# Mutating a minibinder against a Cellulomonas STAS domain

The most distinctive residue of this site is a serine at the very start of a target helix, where both its side chain and its backbone are available for hydrogen bonding. Around it lie a hydrophobic patch and several charged residues. The target is a STAS domain-containing protein from Cellulomonas, and the binder is a helical miniprotein of 76 residues. All structures and binding outcomes here come from computation, with no experimental measurement behind them.

Target sequence: MSAHDETLDDSPGGQLLVDDADPTTLVATGEIDVFVVEGLAEHVGAPRTDTGRRLAAEGVRTVDVSGAEYVDSGFIGLVASLAAAAAPDRVRVRGASGQVSDVLTLTGLDSLVELV

Starting binder: MSRERLRRLVRFLISWLKDPYFEEIMRRLYGLDDEEVRRKMEEMLRKGEKILEELGPEDEDYRILREAIDEFYERR

Predicted structure:
């Protein structure tokens, strides 16, 4: 029946993972909603509100959003937490466009990070 | 702004207005005092009202965002 089983997978619509090839970079792809953010929090073993600090302590300094189509408030809170904990190092947000760019401007997070 | 981009911004606003940690985020992570949090919330609501004006009441997302804004005011 199905030669490609992609439509039968109940995979989440997005992913939020530290890049294995570059562990200073958090990569966001697809739609980043509350379930995706909580999944990362569970993986790091920290509450959602502390996950950004934990990632900063582990050396994350870049958030690649070039593949992200949507982000929610939880993602914004995570990036804000990361940026605060990384100071005085600046966090770079790479590849923002569309809704992600709108959200960064709307929240004022664009003044806390470096857009690349 | 395309309608798809507008709808995704609406989804964000809904998530933001309903986030139980919103005020904690603003205070702790952005370093805002209570007055600054209040001003930021009012600014976000004004932007939400402008988005409602762009959508128009015939758009399906109008009622969703309208409801989220109303629920936010009811939570005070």
């Amino acid at each position: 029946m199905s030669a490609h089983d992609e439509t039968l997978d109940d995979s989440p619509g997005g992913q939020l993972l530290v890049d294995d090839a570059d562990p200073t970079t958090l990569v966001a792809t697809g739609e980043i909603d509350v379930f995706v953010v909580e999944g990362l929090a569970e993986h790091v073993g920290a509450p959602r509100t502390d996950t950004g600090r934990r990632l900063a302590a582990e050396g994350v300094r870049t958030v690649d959003v070039s593949g992200a189509e949507y982000v929610d408030s939880g993602f914004i809170g995570l990036v804000a937490s990361l940026a605060a904990a990384a100071a005085p190092d600046r966090v770079r947000v790479r590849g923002a466009s569309g809704q992600v760019s709108d959200v960064l401007t709307l929240t004022g997070l664009d003044s806390l990070v470096e857009l690349v | 702004m395309s309608r798809e981009r507008l709808r995704r911004l609406v989804r964000f606003l809904i998530s933001w207005l309903k986030d139980p940690y919103f005020e904690e985020i603003m205070r702790r992570l952005y370093g805002l005092d209570d007055e600054e949090v209040r001003r930021k919330m009012e600014e976000m609501l004004r932007k939400g009202e402008k988005i409602l004006e762009e959508l128009g009441p015939e758009d399906e997302d109008y009622r969703i965002l309208r409801e989220a804004i109303d629920e936010f005011y009811e939570r005070r």

Each trial mutates the baseline, meaning the best design so far. Residues belong to the binder unless marked as the target's.

## Trial 1: D19E and K40L

This trial changes D to E at position 19 and K to L at position 40. D19, in a loop, forms a salt bridge with target R48 and hydrogen bonds to target S73. K40, in helix 3, only grazes target L106, T107 and G108.

The predicted effect on binding is a probable impairment. E19 keeps the salt bridge but loses S73, and L40 makes no steady contact. The longer acid may fit poorly between its two partners, though K40L could contribute.

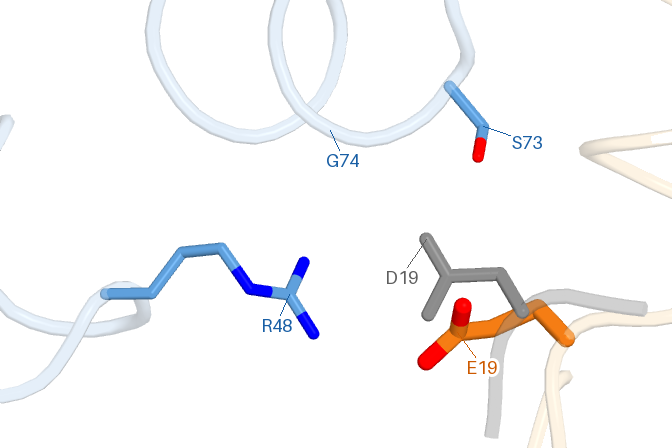
D19E is shown near target R48, S73 and G74, with the old side chain gray, the new one orange and target residues blue. The close-ups each come from a single predicted structure, whose polar contacts are dashed; the discussion ignores those that don't recur across predictions.

## Trial 2: R8K and D61E

The mutations are R to K at position 8 and D to E at position 61. R8, in helix 1, hydrogen bonds to the backbone of target E69 and contacts target Q99. D61, in helix 4, has no steady target contact.

This variant is thought to be better able to bind, and it becomes the baseline. K8 keeps the E69 bond and packs against target Y70 as well as Q99, while E61 stays off the interface. Elsewhere, E24 and R28 reach target T49 and S81. The slimmer lysine may fit better, but neither mutation is tested alone.

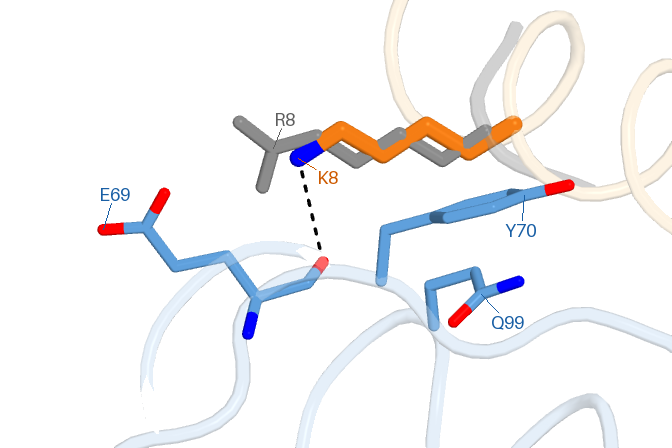
R8K is shown with target E69, Y70 and Q99.

## Trial 3: K8T and R28W

Here K goes to T at position 8, and R to W at position 28. K8 contacts target E69, Y70 and Q99, while R28, in helix 2, rests on target S81.

Against the baseline, predicted binding is weaker. W28 spreads over target T49, G77, A80 and S81, but T8 retains only Q99. Threonine is probably too short to reach the E69 backbone, and the tryptophan's broader contact does not rescue the pair.

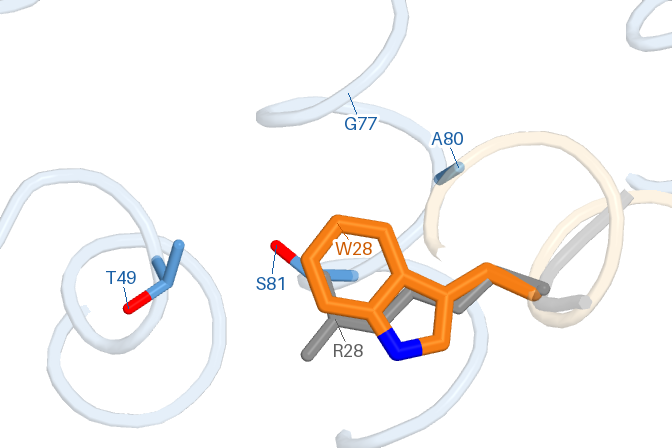
R28W is shown with target T49, G77, A80 and S81.

## Trial 4: L9M and K47E

The changes are L to M at position 9 and K to E at position 47. L9, in helix 1, lies against target D102, and K47, in helix 3, against target L106.

If the binder takes on both, its engagement will likely be preserved, so the baseline stays. M9 adds target V103, and E47 still rests on L106. The tolerated charge reversal suggests that position 47 makes no important use of its charge.

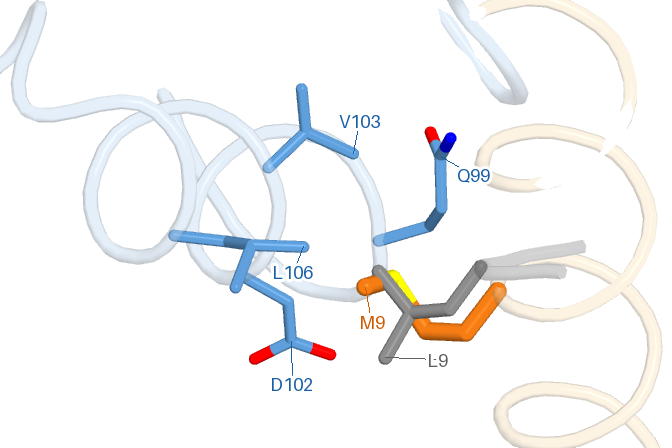
L9M is shown with target Q99, D102, V103 and L106.

## Trial 5: L13A and M44G

This trial takes L to A at position 13 and M to G at position 44. L13, in helix 1, touches target L106, and M44, in helix 3, covers target L106 and T107.

Modelled binding goes down relative to the baseline. Neither small replacement holds a steady contact. Uncovering the hydrophobic L106 is a plausible cost, and glycine may also loosen helix 3.

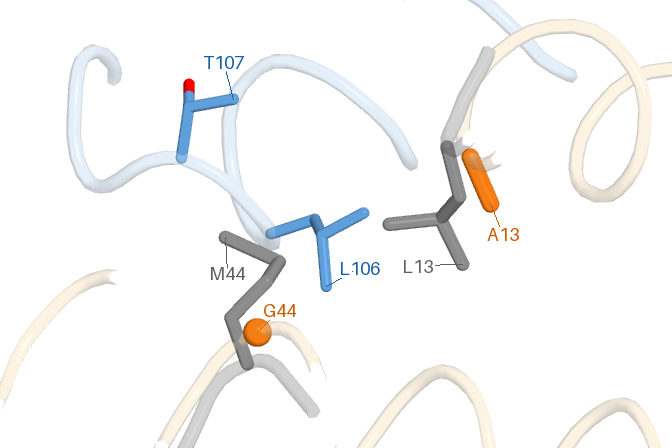
M44G and L13A are shown with target L106 and T107.

## Trial 6: R11V and Y21T

The mutations are R to V at position 11 and Y to T at position 21. R11, in helix 1, forms a salt bridge with target E31, packs on target Y70 and bonds to it through its own backbone. Y21, in helix 2, lies against target R48 and T49.

The takeaway is that predicted binding deteriorates sharply. V11 hardly reaches Y70, the salt bridge is gone, and T21 only brushes its former partners. Two anchors probably fail together, and their shares cannot be separated.

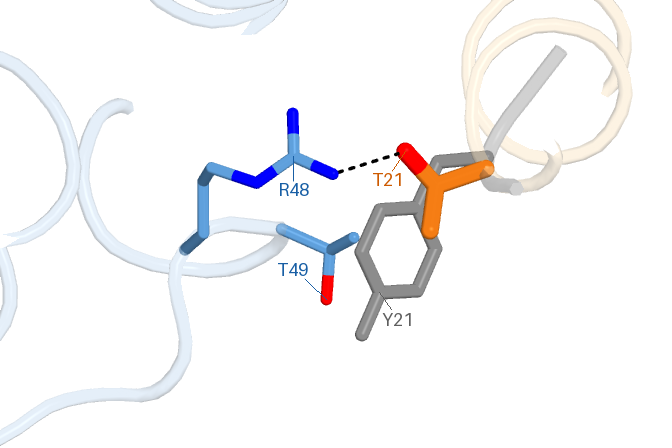
Y21T is shown with target R48 and T49.

## Trial 7: S15G and I25M

Here S becomes G at position 15, and I becomes M at position 25. S15, in helix 1, packs against target D72 and makes two hydrogen bonds with target S73, one through each residue's backbone. I25, in helix 2, sits on target G77.

The model points to a probable impairment. M25 keeps G77, but G15 loses both bonds, and the hydrogen bonds from K8 to target E69 and R11 to target Y70 also disappear. S15 may help hold the whole helix in register.

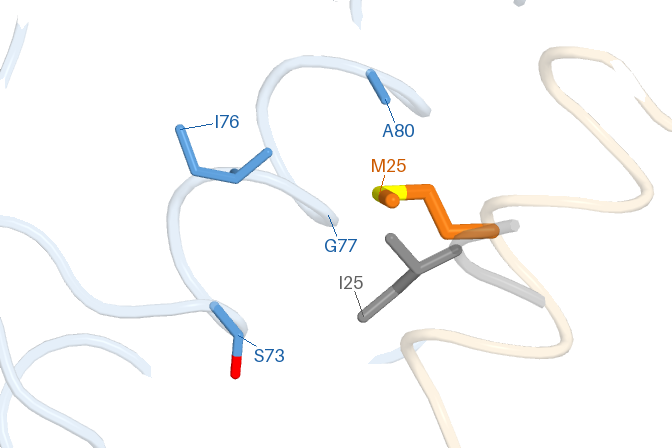
I25M is shown with target S73, I76, G77 and A80.

## Trial 8: D19L

The single mutation is D to L at position 19, where the aspartate links target R48 and S73.

This variant is thought to leave the binder less able to bind. L19 only skims target S73 and G74. Leucine is close to aspartate in shape but cannot form either polar interaction. Together with trial 1, this suggests that both charge and length matter here.

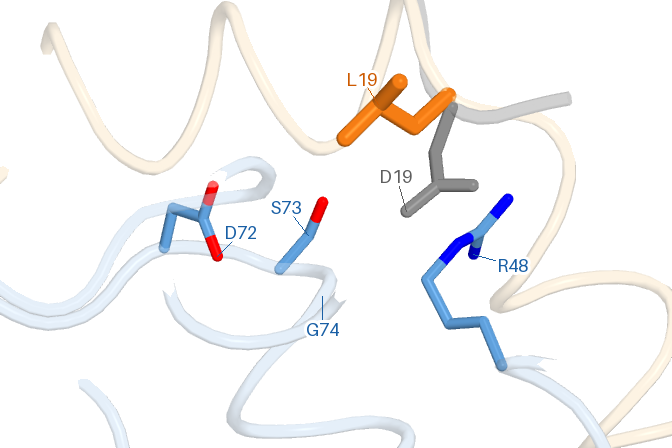
D19L is shown with target R48, D72, S73 and G74.

## Trial 9: S15E

This trial changes only S to E at position 15. The serine sits against target D72 and bonds twice to target S73.

Compared with the baseline, computed binding is far weaker. E15 makes only glancing contact with target Y70, D72 and S73, and K8 and R11 again lose their bonds to target E69 and Y70. Glutamate is probably too large for this spot, and it brings a negative charge toward D72.

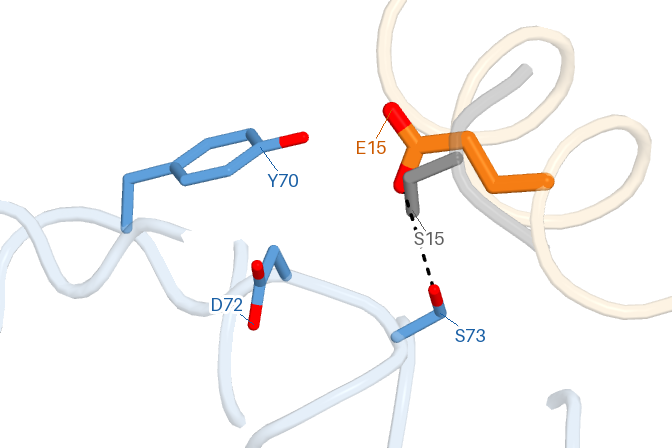
S15E is shown with target Y70, D72 and S73.

## Trial 10: L29A and Y30F

Two neighbors in helix 2 change: L to A at position 29 and Y to F at position 30. L29 touches target A80 and L109. Y30 packs on target T107 and hydrogen bonds to its backbone.

With this pair, engagement will likely be enhanced, and the variant becomes the baseline. A29 keeps A80, while F30 settles on target G108, L109 and L112. F22 gains target S73 and I76, and W16 slips off S73 and T107. Removing the hydroxyl and shrinking the neighbor may together let the ring reach the leucines.

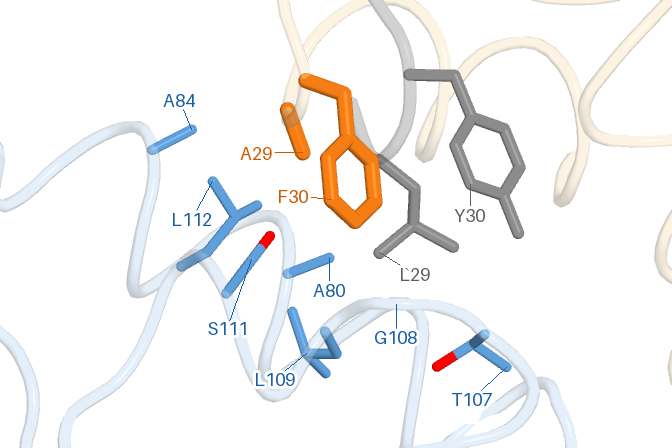
Y30F and L29A are shown with target A80, A84, T107, G108, L109, S111 and L112.

## Trial 11: K47S

The mutation is K to S at position 47, where the lysine leans on target L106.

Predicted binding is flat, and the baseline is unchanged. S47 scarcely touches L106. In line with trial 4, this contact appears dispensable.

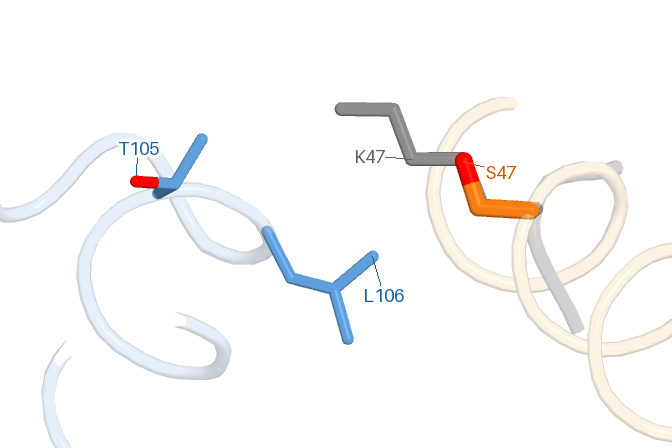
K47S is shown with target T105 and L106.

## Trial 12: L9H and S15T

Here L goes to H at position 9, and S to T at position 15. L9 packs against target D102, and S15 engages target D72 and S73.

The upshot is that modelled binding deteriorates. Yet both replacements keep the old contacts and add a hydrogen bond, H9 to D102 and T15 to S73. Elsewhere, K8 and K40 lose bonds to target Q99 and T107. The local contacts do not explain the result, though threonine's extra methyl could crowd the site.

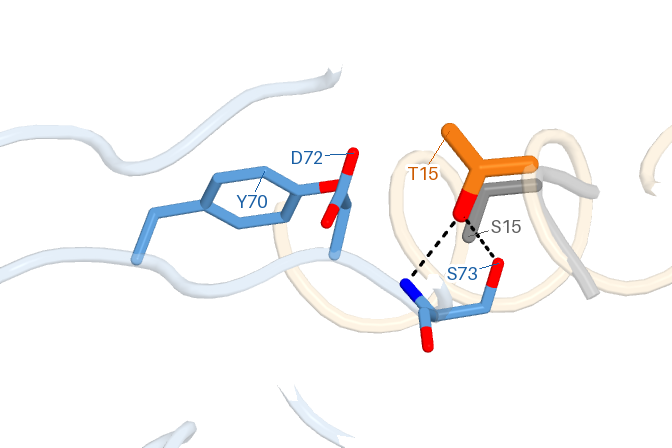
S15T is shown with target Y70, D72 and S73.

## Trial 13: F22M

This trial takes F to M at position 22, in helix 2, where the ring touches target S73 and I76.

The prediction is a probable wash, so the baseline stands. M22 keeps S73 and gives up I76, while W16 regains target T107. An aromatic ring seems optional here.

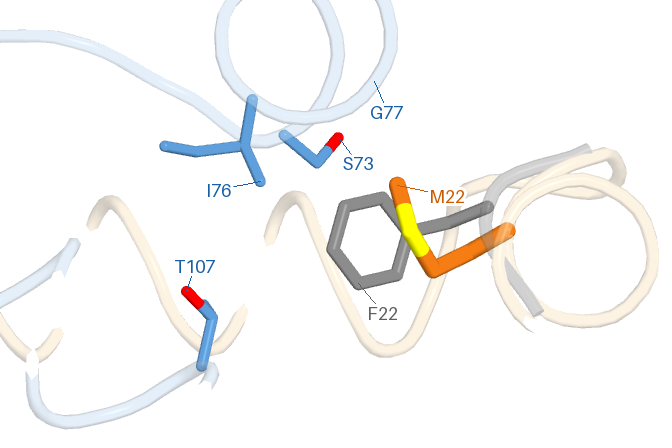
F22M is shown with target S73, I76, G77 and T107.

## Trial 14: F12L and L13M

The mutations are F to L at position 12 and L to M at position 13, both in helix 1. F12 nestles among target D72, S73, I76, V103, L106 and T107, and L13 also touches L106.

The resulting binder is thought to be far less able to bind. L12 reaches only D72 and V103, and M13 barely meets L106. Leucine probably underfills the ring's pocket, although L13M may share responsibility.

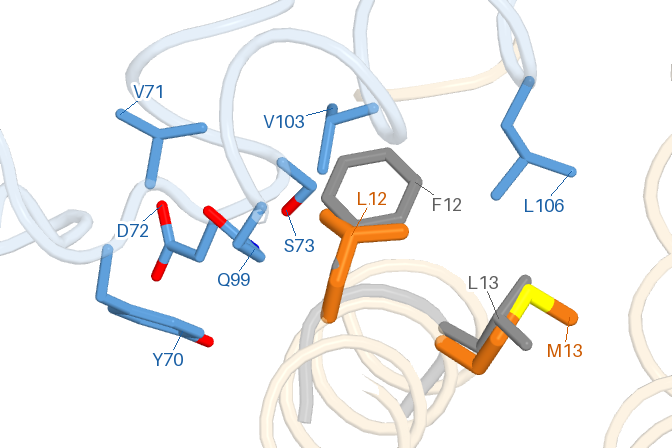
F12L and L13M are shown with target Y70, V71, D72, S73, Q99, V103 and L106.

## Trial 15: L9E and K40E

The changes are L to E at position 9 and K to E at position 40. L9 rests on target D102, and in this baseline K40 hydrogen bonds to the backbone of target T107.

Next to the baseline, expected binding is weaker. E9 puts a negative charge close to D102, and E40 has no steady contact. Repulsion and the loss of a hydrogen bond donor are both plausible causes.

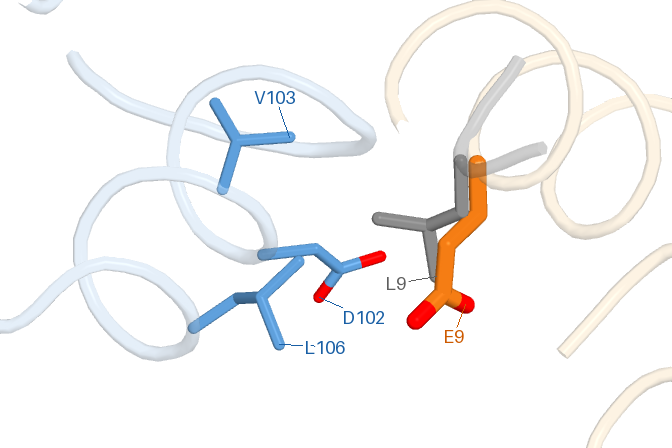
L9E is shown with target D102, V103 and L106.

## Trial 16: F30N and M44L

Here F becomes N at position 30, and M becomes L at position 44. F30 covers target G108, L109 and L112, while M44 touches target T107.

If the binder takes on these mutations, its engagement will likely be severely impaired. N30 only brushes target T107, G108 and S111, and L44 shifts to target L106. A small polar amide probably suits the leucine patch poorly, but M44L is not tested separately.

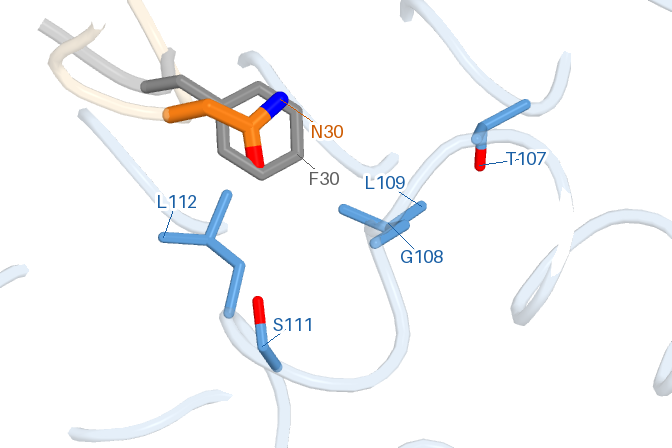
F30N is shown with target T107, G108, L109, S111 and L112.

## Trial 17: R5Y and K8L

This trial changes R to Y at position 5 and K to L at position 8. R5, in helix 1, touches target G98 and forms a salt bridge with target D102. K8 contacts target Y70 and Q99 and bonds to the backbone of target E69.

Computed binding is down from the baseline. Y5 hydrogen bonds to D102 and the backbones of G98 and Q99, while L8 keeps the packing but no hydrogen bonds. The new bonds apparently cannot make up for removing two positive charges near acidic residues.

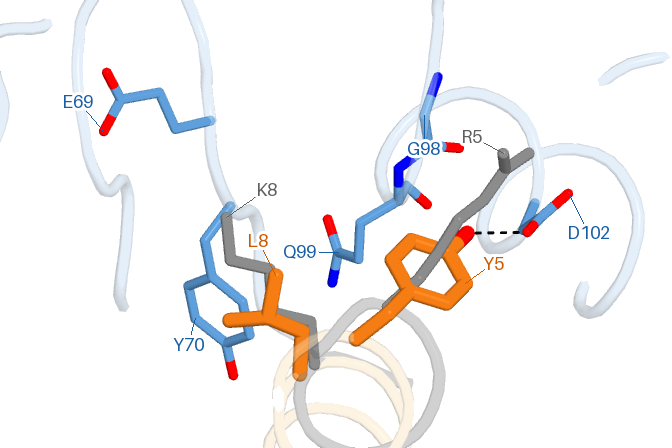
R5Y and K8L are shown with target E69, Y70, G98, Q99 and D102.

## Trial 18: A29L and F30A

The mutations are A to L at position 29 and F to A at position 30. A29 sits on target A80, and F30 on target G108, L109 and L112.

The takeaway from the model is that binding deteriorates. L29 packs on target S81, and A30 has no steady contact. Bulk at position 29 seems no substitute for a ring at position 30.

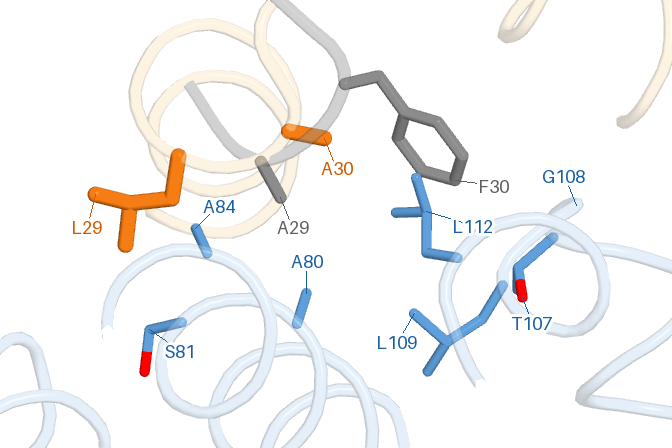
A29L and F30A are shown with target A80, S81, A84, T107, G108, L109 and L112.

## Trial 19: W16M

The mutation is W to M at position 16, in helix 1. In this baseline the tryptophan only grazes target S73.

The predicted result is a probable improvement, and this variant becomes the baseline. M16 touches S73 just as lightly, so the contacts do not explain the gain. A smaller, flexible side chain might let its neighbors settle.

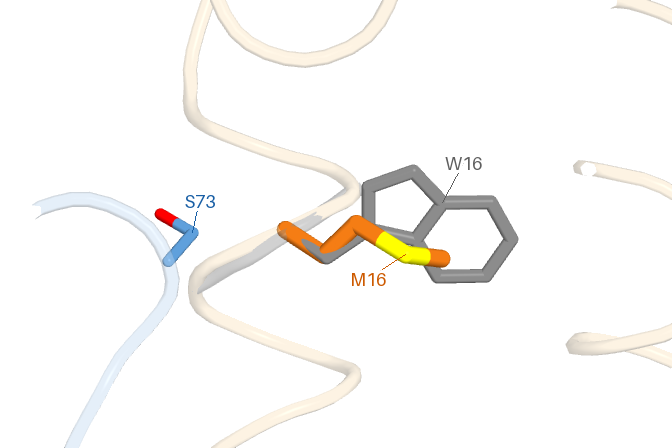
W16M is shown with target S73.

## The resulting design

The best design overall comes from trial 19 and carries R8K, W16M, L29A, Y30F and D61E. It is predicted to bind far better than the starting binder, with a confidently modelled interface.

Final binder: MSRERLRKLVRFLISMLKDPYFEEIMRRAFGLDDEEVRRKMEEMLRKGEKILEELGPEDEEYRILREAIDEFYERR

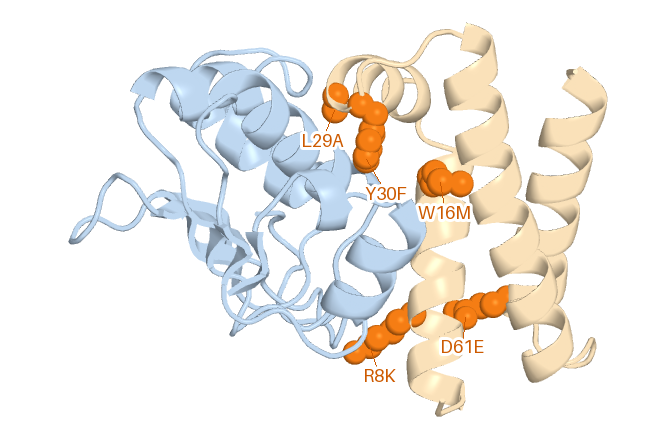
The final complex shows the target in pale blue and the binder in pale orange, with side chains that differ from the start as orange spheres.

## What this target wants from a binder

The clearest preferences, backed by single mutations, surround target S73. The predictions favor a small serine at position 15 and an aspartate at position 19 that reaches both target S73 and R48.

The other preferences rest largely on paired mutations. The predictions favor phenylalanine at position 12, in the pocket lined by target I76, V103 and L106, and at position 30, by target L112, with alanine beside it at position 29. L13 and M44 cover target L106 and T107, and Y21 rests on target T49. Long, positive side chains suit the polar rim: R5 for target D102, R11 for target E31, and K8 and K40 for the backbones of target E69 and T107.

Methionine is favored over tryptophan at position 16, and positions 22 and 47 tolerate the substitutions tried. The models argue against acids beside target D72 or D102, against shrinking the rings at positions 12 and 30, and against assuming that an extra hydrogen bond makes a better design.